The target is an exonuclease domain-containing protein, or possibly one domain of it. Its binding site combines a largely helical surface with neighbouring loops, and the binder is a 69-residue miniprotein.

Target sequence: MLPILLDIEASGFGRGSYPIEVGLARADGSTCAFLIQPLEEWTHWDPKAELLHGISRGRLHREGHPVIEVARWLNDELASAGIAYSDSWGYDNTWLSLLFHHAGMLPRFRLEALRRLLDESQLERWGAMKETIIRERGIQRHRAGEDARLLQLTYQRTRDAAGLA

Starting binder: MTPEQIEYIREYAEDFIRESRKNGMSDDEIREDFRWHLRNLRIGFGLDFSEDSEDFREAMAIFEELLAQ

Structure prediction before any mutation:
């Protein structure tokens, strides 16, 4: 059974940054992601981040889901397993906390660092395997659902290679 | 904080600093960003980092130690 991966795209780095997209790679390998409609007080915007993820602020207002809907969805998806993992764990924790705070809800799951699941062999092979998967699958980087799945596949293939050694 | 909570905060701060540095942020920018995000951190271990709390002050001390490295 694969670890559930959670990934967050944000308005950028810096004070006042906020989540703009959240994605899951589920234990069965399926993915889902939602754009998040910015709150009025969420005014931070980093044009360099937009160049990477390709999501305009206007698109977030048109297509984004309210924070309460996204927080409810995350709880519905993750309460049974009680845990999800992320790569940029420190930042993702803060963006997740901000989301739930403004939704007026508490998370029903923990977010843990993906690197806690990796043994030394997986860490050594991580970068090369990740690049291989990106090329093989034509991964569009910097979108939360695809990045979550990429991390999950990298975990699986680095674990499987270690098990075969 | 308990030893387990201290370890959690240390790992959190290390990860935060690592990512911030990869993105070219100065130490002052990292500090301001960390302070903003720490007060909003509400996940795990029952920690609540209101700025007046002992836990917030202890977490900032850990952060500053790591930032100086």
């Amino acid at each position: 059974m694969l670890p559930i991966l959670l990934d967050i795209e944000a308005s950028g780095f810096g004070r006042g940054s906020y989540p703009i997209e959240v994605g899951l790679a589920r234990a069965d390998g399926s993915t889902c992601a939602f754009l998040i409609q910015p709150l009025e007080e969420w005014t931070h915007w980093d044009p360099k981040a937009e160049l990477l993820h390709g999501i305009s602020r206007g698109r977030l207002h048109r297509e984004g889901h309210p924070v309460i809907e996204v927080a409810r969805w995350l709880n519905d998806e993750l309460a049974s397993a009680g845990i999800a993992y992320s790569d940029s764990w420190g930042y993702d924790n803060t963006w997740l906390s901000l989301l739930f705070h403004h939704a007026g809800m508490l998370p029903r799951f923990r977010l843990e660092a993906l690197r806690r699941l990796l043994d030394e062999s997986q860490l050594e092979r991580w970068g090369a395997m990740k690049e291989t998967i990106i090329r093989e699958r034509g991964i569009q980087r910097h979108r939360a659902g695809e990045d979550a799945r990429l991390l999950q596949l990298t975990y699986q293939r680095t674990r499987d290679a270690a098990g075969l050694a | 904080m308990t030893p387990e909570q201290i370890e959690y905060i240390r790992e959190y701060a290390e990860d935060f600093i690592r990512e911030s540095r990869k993105n070219g942020m100065s130490d002052d920018e990292i500090r301001e960003d960390f302070r903003w995000h720490l007060r909003n951190l509400r996940i795990g271990f029952g920690l609540d980092f209101s700025e007046d709390s002992e836990d917030f002050r202890e977490a900032m001390a850990i952060f500053e130690e790591l930032l100086a490295q």

Target Trp89, Gly90, Tyr91, Thr94, Ser97 and Arg115 lie in the site's helices, while target Phe13 to Ser17 form a loop. All structures and outcomes here come from computation, not from experiment. Each round makes one or more substitutions in the working design, the best binder so far.

Round 1. Binder Glu32, in helix 2, has no lasting contact with the target. Does the Glu32 to Asp variant bind better or worse than the starting design?

Prediction: Better; modelled binding improves. Asp32 grazes target Arg15, and binder Met25 now rests against target Phe13. The shorter acid may sit more comfortably by the positively charged arginine, though the contact is faint. Asp32 is kept.

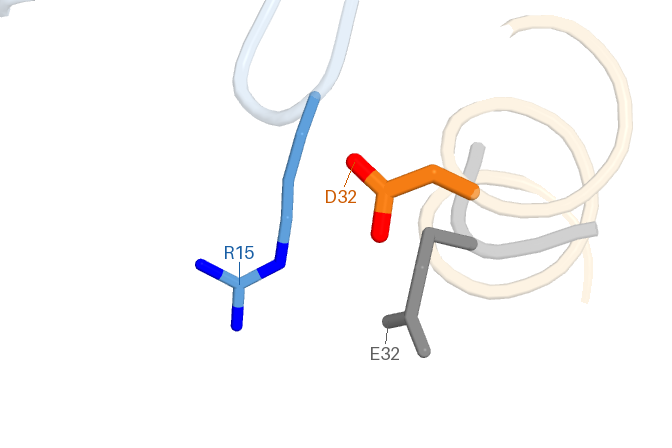
Glu32 to Asp beside target Arg15, with the old side chain gray, the new one orange and the target's residues blue. Dashes in these pictures mark polar contacts in a single prediction; the text follows the consensus of the predictions, so the two can differ.

Round 2. Binder Trp36, in helix 2, lies against target Arg15 and Gly16. With Trp36 to Tyr, would the complex be more or less stable?

Prediction: Much less stable, as modelled. Tyr36 only brushes target Arg15, and despite gains elsewhere, binder Asp33 and His37 lose hydrogen bonds to the target loop. Tyrosine may unsettle the way its neighbours meet that loop. Trp36 stays.

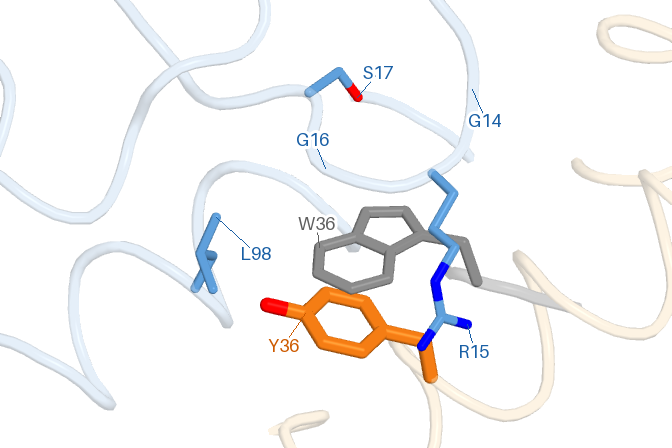
Trp36 to Tyr, with target Gly14 to Ser17 and Leu98.

Round 3. Binder Asn23, in helix 1, touches target Phe13. Does Asn23 to Ile make this a weaker binder?

Prediction: Yes, it is expected to be far weaker. The variant cannot be placed reliably on the target, so there are no contacts to explain the drop. Asn23 stays.

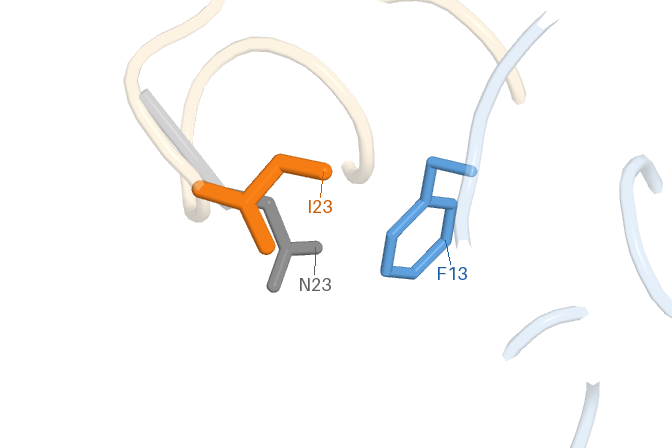
Asn23 to Ile, with target Phe13.

Round 4. Binder Asp15, in helix 1, hydrogen-bonds to the backbone of target Trp89 and Gly90. Binder Ile43, in a loop, nestles against target Leu96, Ser97 and Pro107. Do Asp15 to Ser and Ile43 to Leu together reduce binding?

Prediction: No, they increase computed binding. Ser15 keeps both backbone bonds, while Leu43 retains the packing and adds a bond from its own backbone to target Ser97. A neutral hydroxyl may be cheaper to bury than a carboxylate, but either substitution could be responsible. Both are carried forward.

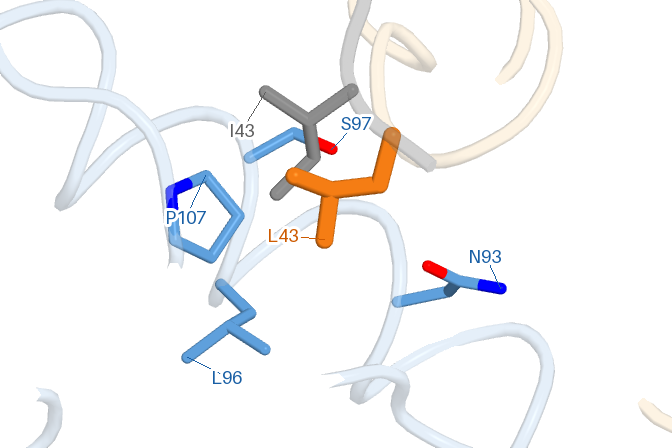
Ile43 to Leu, with target Asn93, Leu96, Ser97 and Pro107.

Round 5. Binder Arg18, in helix 1, lies against target Arg115 despite their like charges, and binder Leu41, in a loop, touches target Asn93. Where does a variant with Arg18 to Met and Leu41 to Tyr land relative to the working design?

Prediction: Far below it. Met18 makes no sustained contact, Tyr41 meets target Ser97, and binder Ser15 loses its bond to target Trp89. Lost contacts may outweigh any relief from repulsion, though the two effects cannot be separated. Neither substitution is kept.

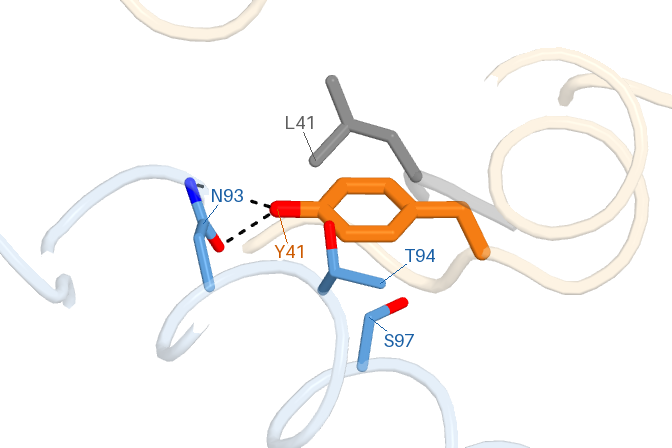
Leu41 to Tyr, with target Asn93, Thr94 and Ser97.

Round 6. Binder Asp33, in helix 2, hydrogen-bonds to target Tyr91 and the backbone of target Gly14. What is the effect of Asp33 to Asn on binding?

Prediction: Positive, in the model. Asn33 only skims target Phe13, Gly14, Arg15 and Tyr91, but binder His37 gains a bond to the backbone of target Phe13, and binder Ser15 settles against target Trp89. Removing a charge beside the loop may help other residues fit. Asn33 is kept.

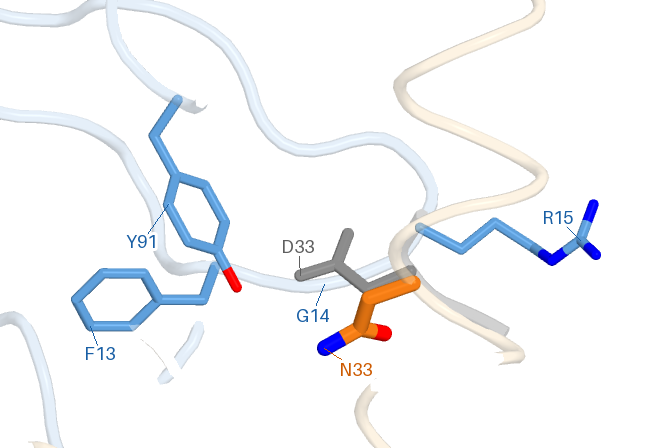
Asp33 to Asn, with target Phe13, Gly14, Arg15 and Tyr91.

Round 7. Binder Trp36 still covers target Arg15 and Gly16. Would a Trp36 to Ser variant bind better or worse than the working design?

Prediction: Neither; expected binding is about the same. Ser36 still contacts target Arg15, while binder His37 loses its bond to target Thr94. A large ring appears dispensable here, so lost bulk alone is unlikely to explain the tyrosine result. Trp36 stays.

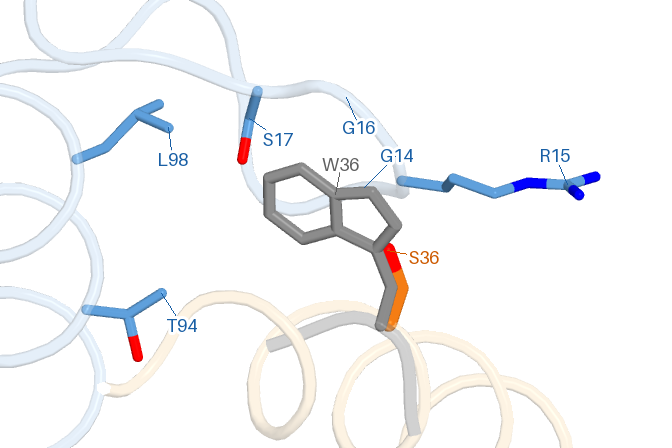
Trp36 to Ser, with target Gly14 to Ser17, Thr94 and Leu98.

Round 8. Binder Glu19, in helix 1, rests on target Ser88 and Tyr91, and binder Leu43 on target Leu96, Ser97 and Pro107. With Glu19 to Gln and Leu43 to Pro, would the complex be more or less stable?

Prediction: More stable, as computed. Gln19 keeps the same partners. Pro43 has no lasting target contact, but neighbouring binder Arg42 now presses against target Ser97. A neutral amide may suit the aromatic surface, or proline may stiffen the binder loop. Both substitutions are kept, with their separate contributions unknown.

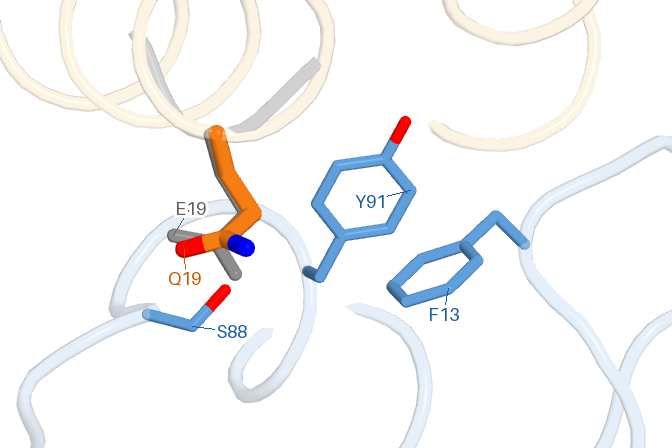
Glu19 to Gln, with target Phe13, Ser88 and Tyr91.

Round 9. Binder Ser20, in helix 1, hydrogen-bonds to target Tyr91. Does Ser20 to Gln weaken the binder?

Prediction: Yes, predicted binding is far weaker. No dependable arrangement of the complex emerges, so it is only a guess that the longer side chain lacks room beside the tyrosine. Ser20 stays.

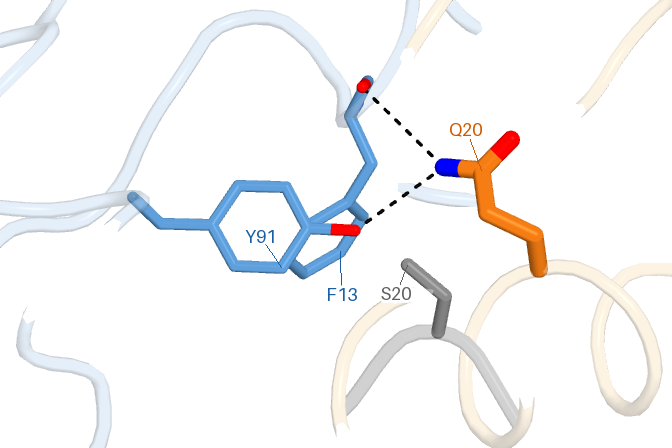
Ser20 to Gln, with target Phe13 and Tyr91.

Round 10. Binder Tyr12, in helix 1, contacts target Trp89, Gly90 and Asn93 and hydrogen-bonds to target Thr94. Binder Asn23 touches target Phe13. Do Tyr12 to Leu and Asn23 to Ile reduce binding?

Prediction: Yes, modelled binding falls sharply. Ile23 still meets target Phe13, whereas Leu12 reaches only target Trp89 and Gly90. The lost tyrosine contacts are a plausible cause, but this pair cannot establish that. Neither substitution is kept.

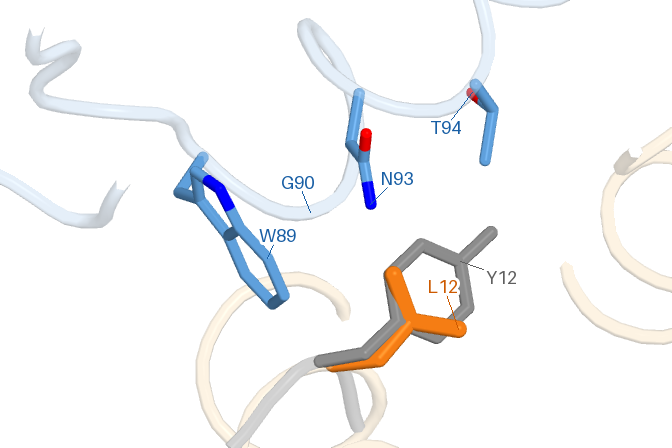
Tyr12 to Leu, with target Trp89, Gly90, Asn93 and Thr94.

Round 11. Binder Ser20 bonds to target Tyr91. Binder His37, in helix 2, sits against target Tyr91, Thr94 and Trp95, bonding to that threonine and the backbone of target Phe13. Where do Ser20 to Phe and His37 to Tyr leave the variant relative to the working design?

Prediction: Far below it, with no trustworthy placement on the target. Either larger ring might crowd target Tyr91 and break the hydrogen bonds nearby. Both substitutions are dropped.

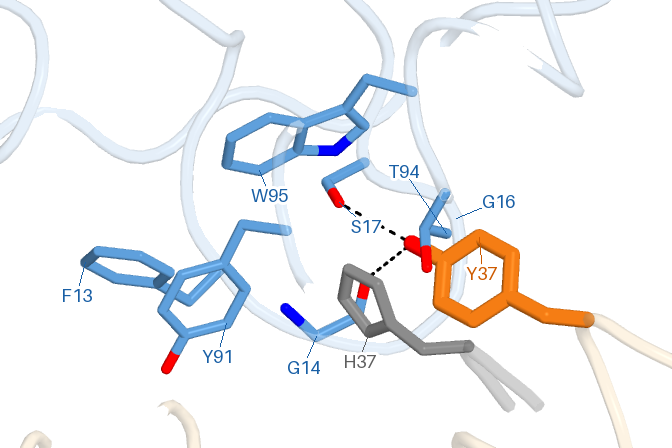
His37 to Tyr, with target residues including Phe13, Tyr91, Thr94 and Trp95.

Round 12. Binder Trp36 now touches target Arg15, Gly16 and Leu98, while binder Glu54, in helix 3, has no regular target partner. What is the effect of Trp36 to Ser with Glu54 to Pro on binding?

Prediction: Neutral, as computed. Ser36 again contacts target Arg15, and Pro54 stays out of the interface. This supports the inference that serine can stand in for the tryptophan. The working design is unchanged.

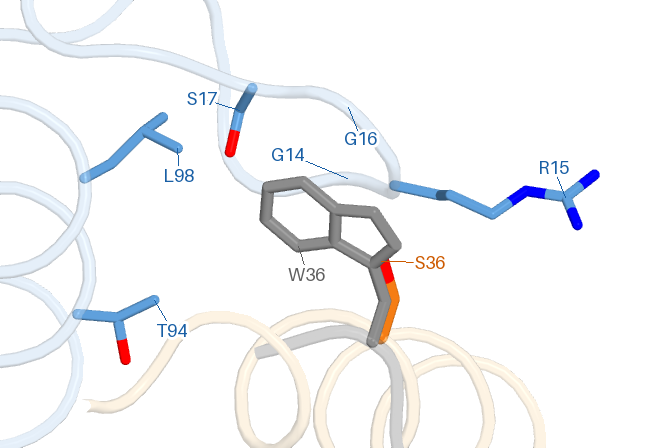
Trp36 to Ser, with target residues including Arg15, Gly16 and Leu98.

Round 13. Binder Ser15 bonds to the backbone of target Trp89 and Gly90. Does the Ser15 to Arg variant bind better or worse than the working design?

Prediction: Far worse; expected binding drops steeply. Arg15 stretches across target Trp89, Ala113 and Arg115 but forfeits both backbone bonds. That loss, together with a positive charge close to target Arg115, probably outweighs the added packing. Ser15 stays.

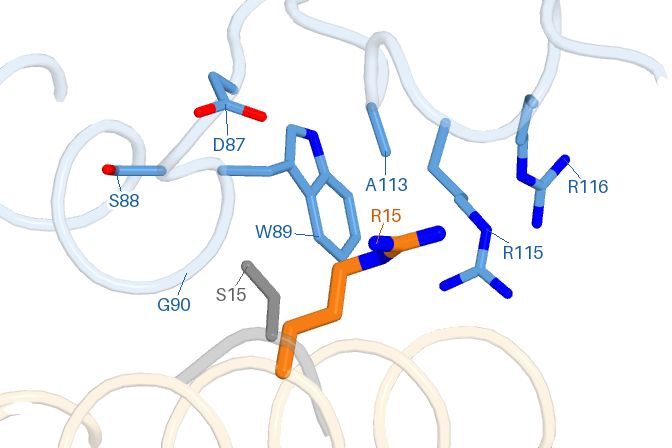
Ser15 to Arg, with target residues including Trp89, Gly90, Ala113 and Arg115.

Round 14. Binder Glu7, in helix 1, just reaches target Arg116. With Glu7 to Leu, would the complex be more or less stable?

Prediction: About equally stable in the model. Leu7 finds no lasting partner, suggesting that the glancing contact contributes little. Glu7 stays.

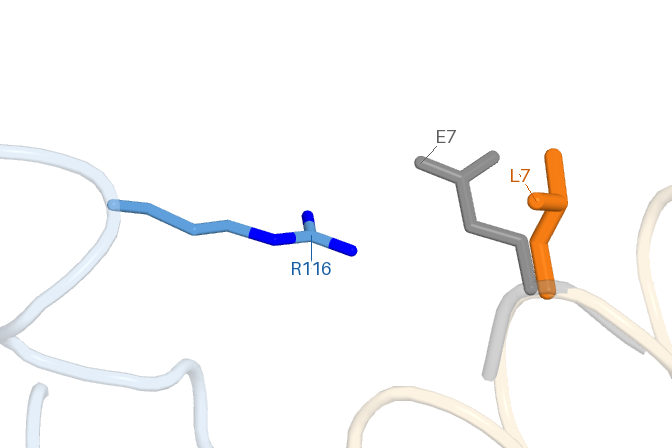
Glu7 to Leu, with target Arg116.

Round 15. Binder Tyr12 spans target Trp89, Gly90 and Asn93 and bonds to target Thr94. Does Tyr12 to Leu alone make a weaker binder?

Prediction: Yes, it is predicted to be weaker. Leu12 keeps target Trp89 and Gly90 but loses the other two partners. With this substitution isolated, tyrosine's reach and hydroxyl appear to matter, although the drop is smaller than for the pair in round 10. Tyr12 stays.

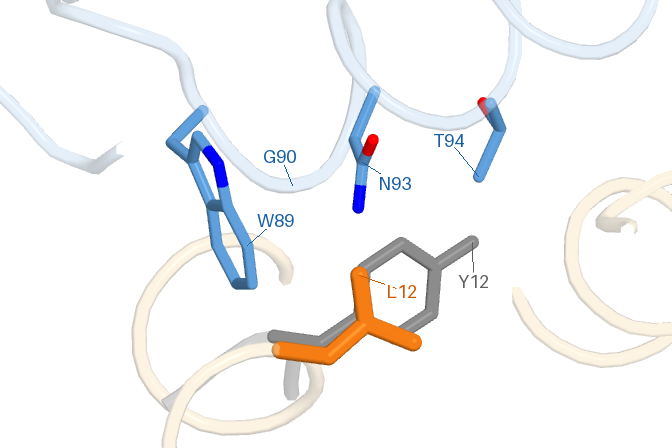
Tyr12 to Leu, with target Trp89, Gly90, Asn93 and Thr94.

Round 16. Binder Phe45, in a loop, makes no consistent contact with the target. Does Phe45 to Leu reduce binding?

Prediction: No, computed binding holds. Leu45 also remains off the interface, which is probably why exchanging these hydrophobic side chains matters little. Phe45 stays.

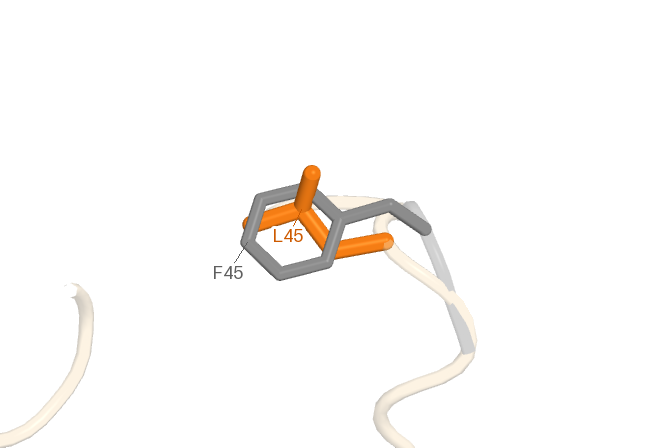
Phe45 to Leu, with no target residue near enough to be drawn.

Round 17. Binder Asn23 still touches target Phe13. Where does Asn23 to Ile alone land relative to the present working design?

Prediction: On par. Ile23 keeps the contact with target Phe13. The same substitution fares far worse in round 3, so its effect seems to depend on the rest of the binder, in a way the contacts do not explain. Asn23 stays.

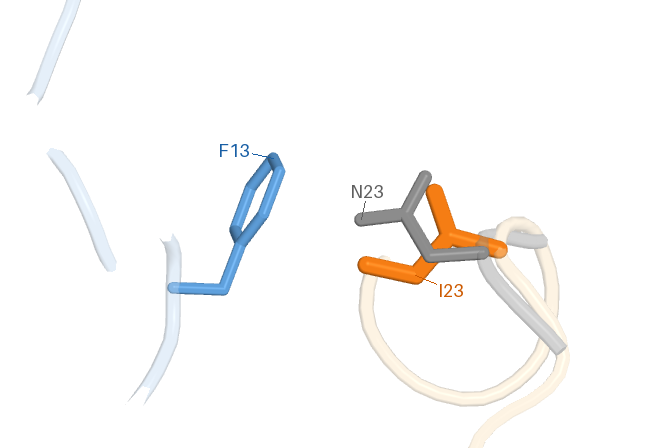
Asn23 to Ile beside target Phe13.

The best design overall is the one from round 8, carrying Asp15 to Ser, Glu19 to Gln, Glu32 to Asp, Asp33 to Asn and Ile43 to Pro. It is predicted to bind far better than the start, and its interface is modelled with confidence.

Final binder: MTPEQIEYIREYAESFIRQSRKNGMSDDEIRDNFRWHLRNLRPGFGLDFSEDSEDFREAMAIFEELLAQ

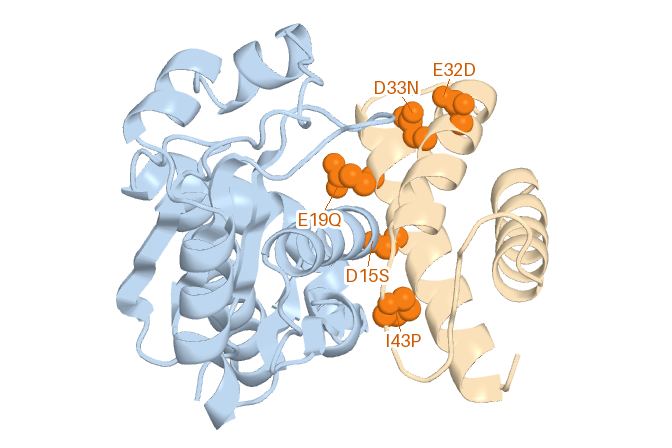
The whole final complex, with the target pale blue, the binder pale orange and the side chains that differ from the start as orange spheres.

The predictions favor a binder whose first helix covers target Trp89, Gly90 and Tyr91 with a mix of aromatic and small polar side chains. Binder Tyr8, Tyr12 and Phe16 supply the rings, with Tyr12 also bonding to target Thr94, while binder Ser15 and Ser20 make hydrogen bonds at close range. In helix 2, binder His37 bridges the target's loop and helix, Asp is preferred to Glu at position 32, and neutral Asn to Asp at 33. Binder Arg42 holds target Ser97 and His101, and binder Gln19 and Pro43 are favored as a pair.

The predictions argue against arginine at binder position 15, leucine at 12, tyrosine at 36 (although serine is tolerated), larger side chains at 20, and Met18 combined with Tyr41. Isoleucine at 23 brings no predicted gain and can be costly in some backgrounds, while leucine at the peripheral positions 7 and 45 changes little.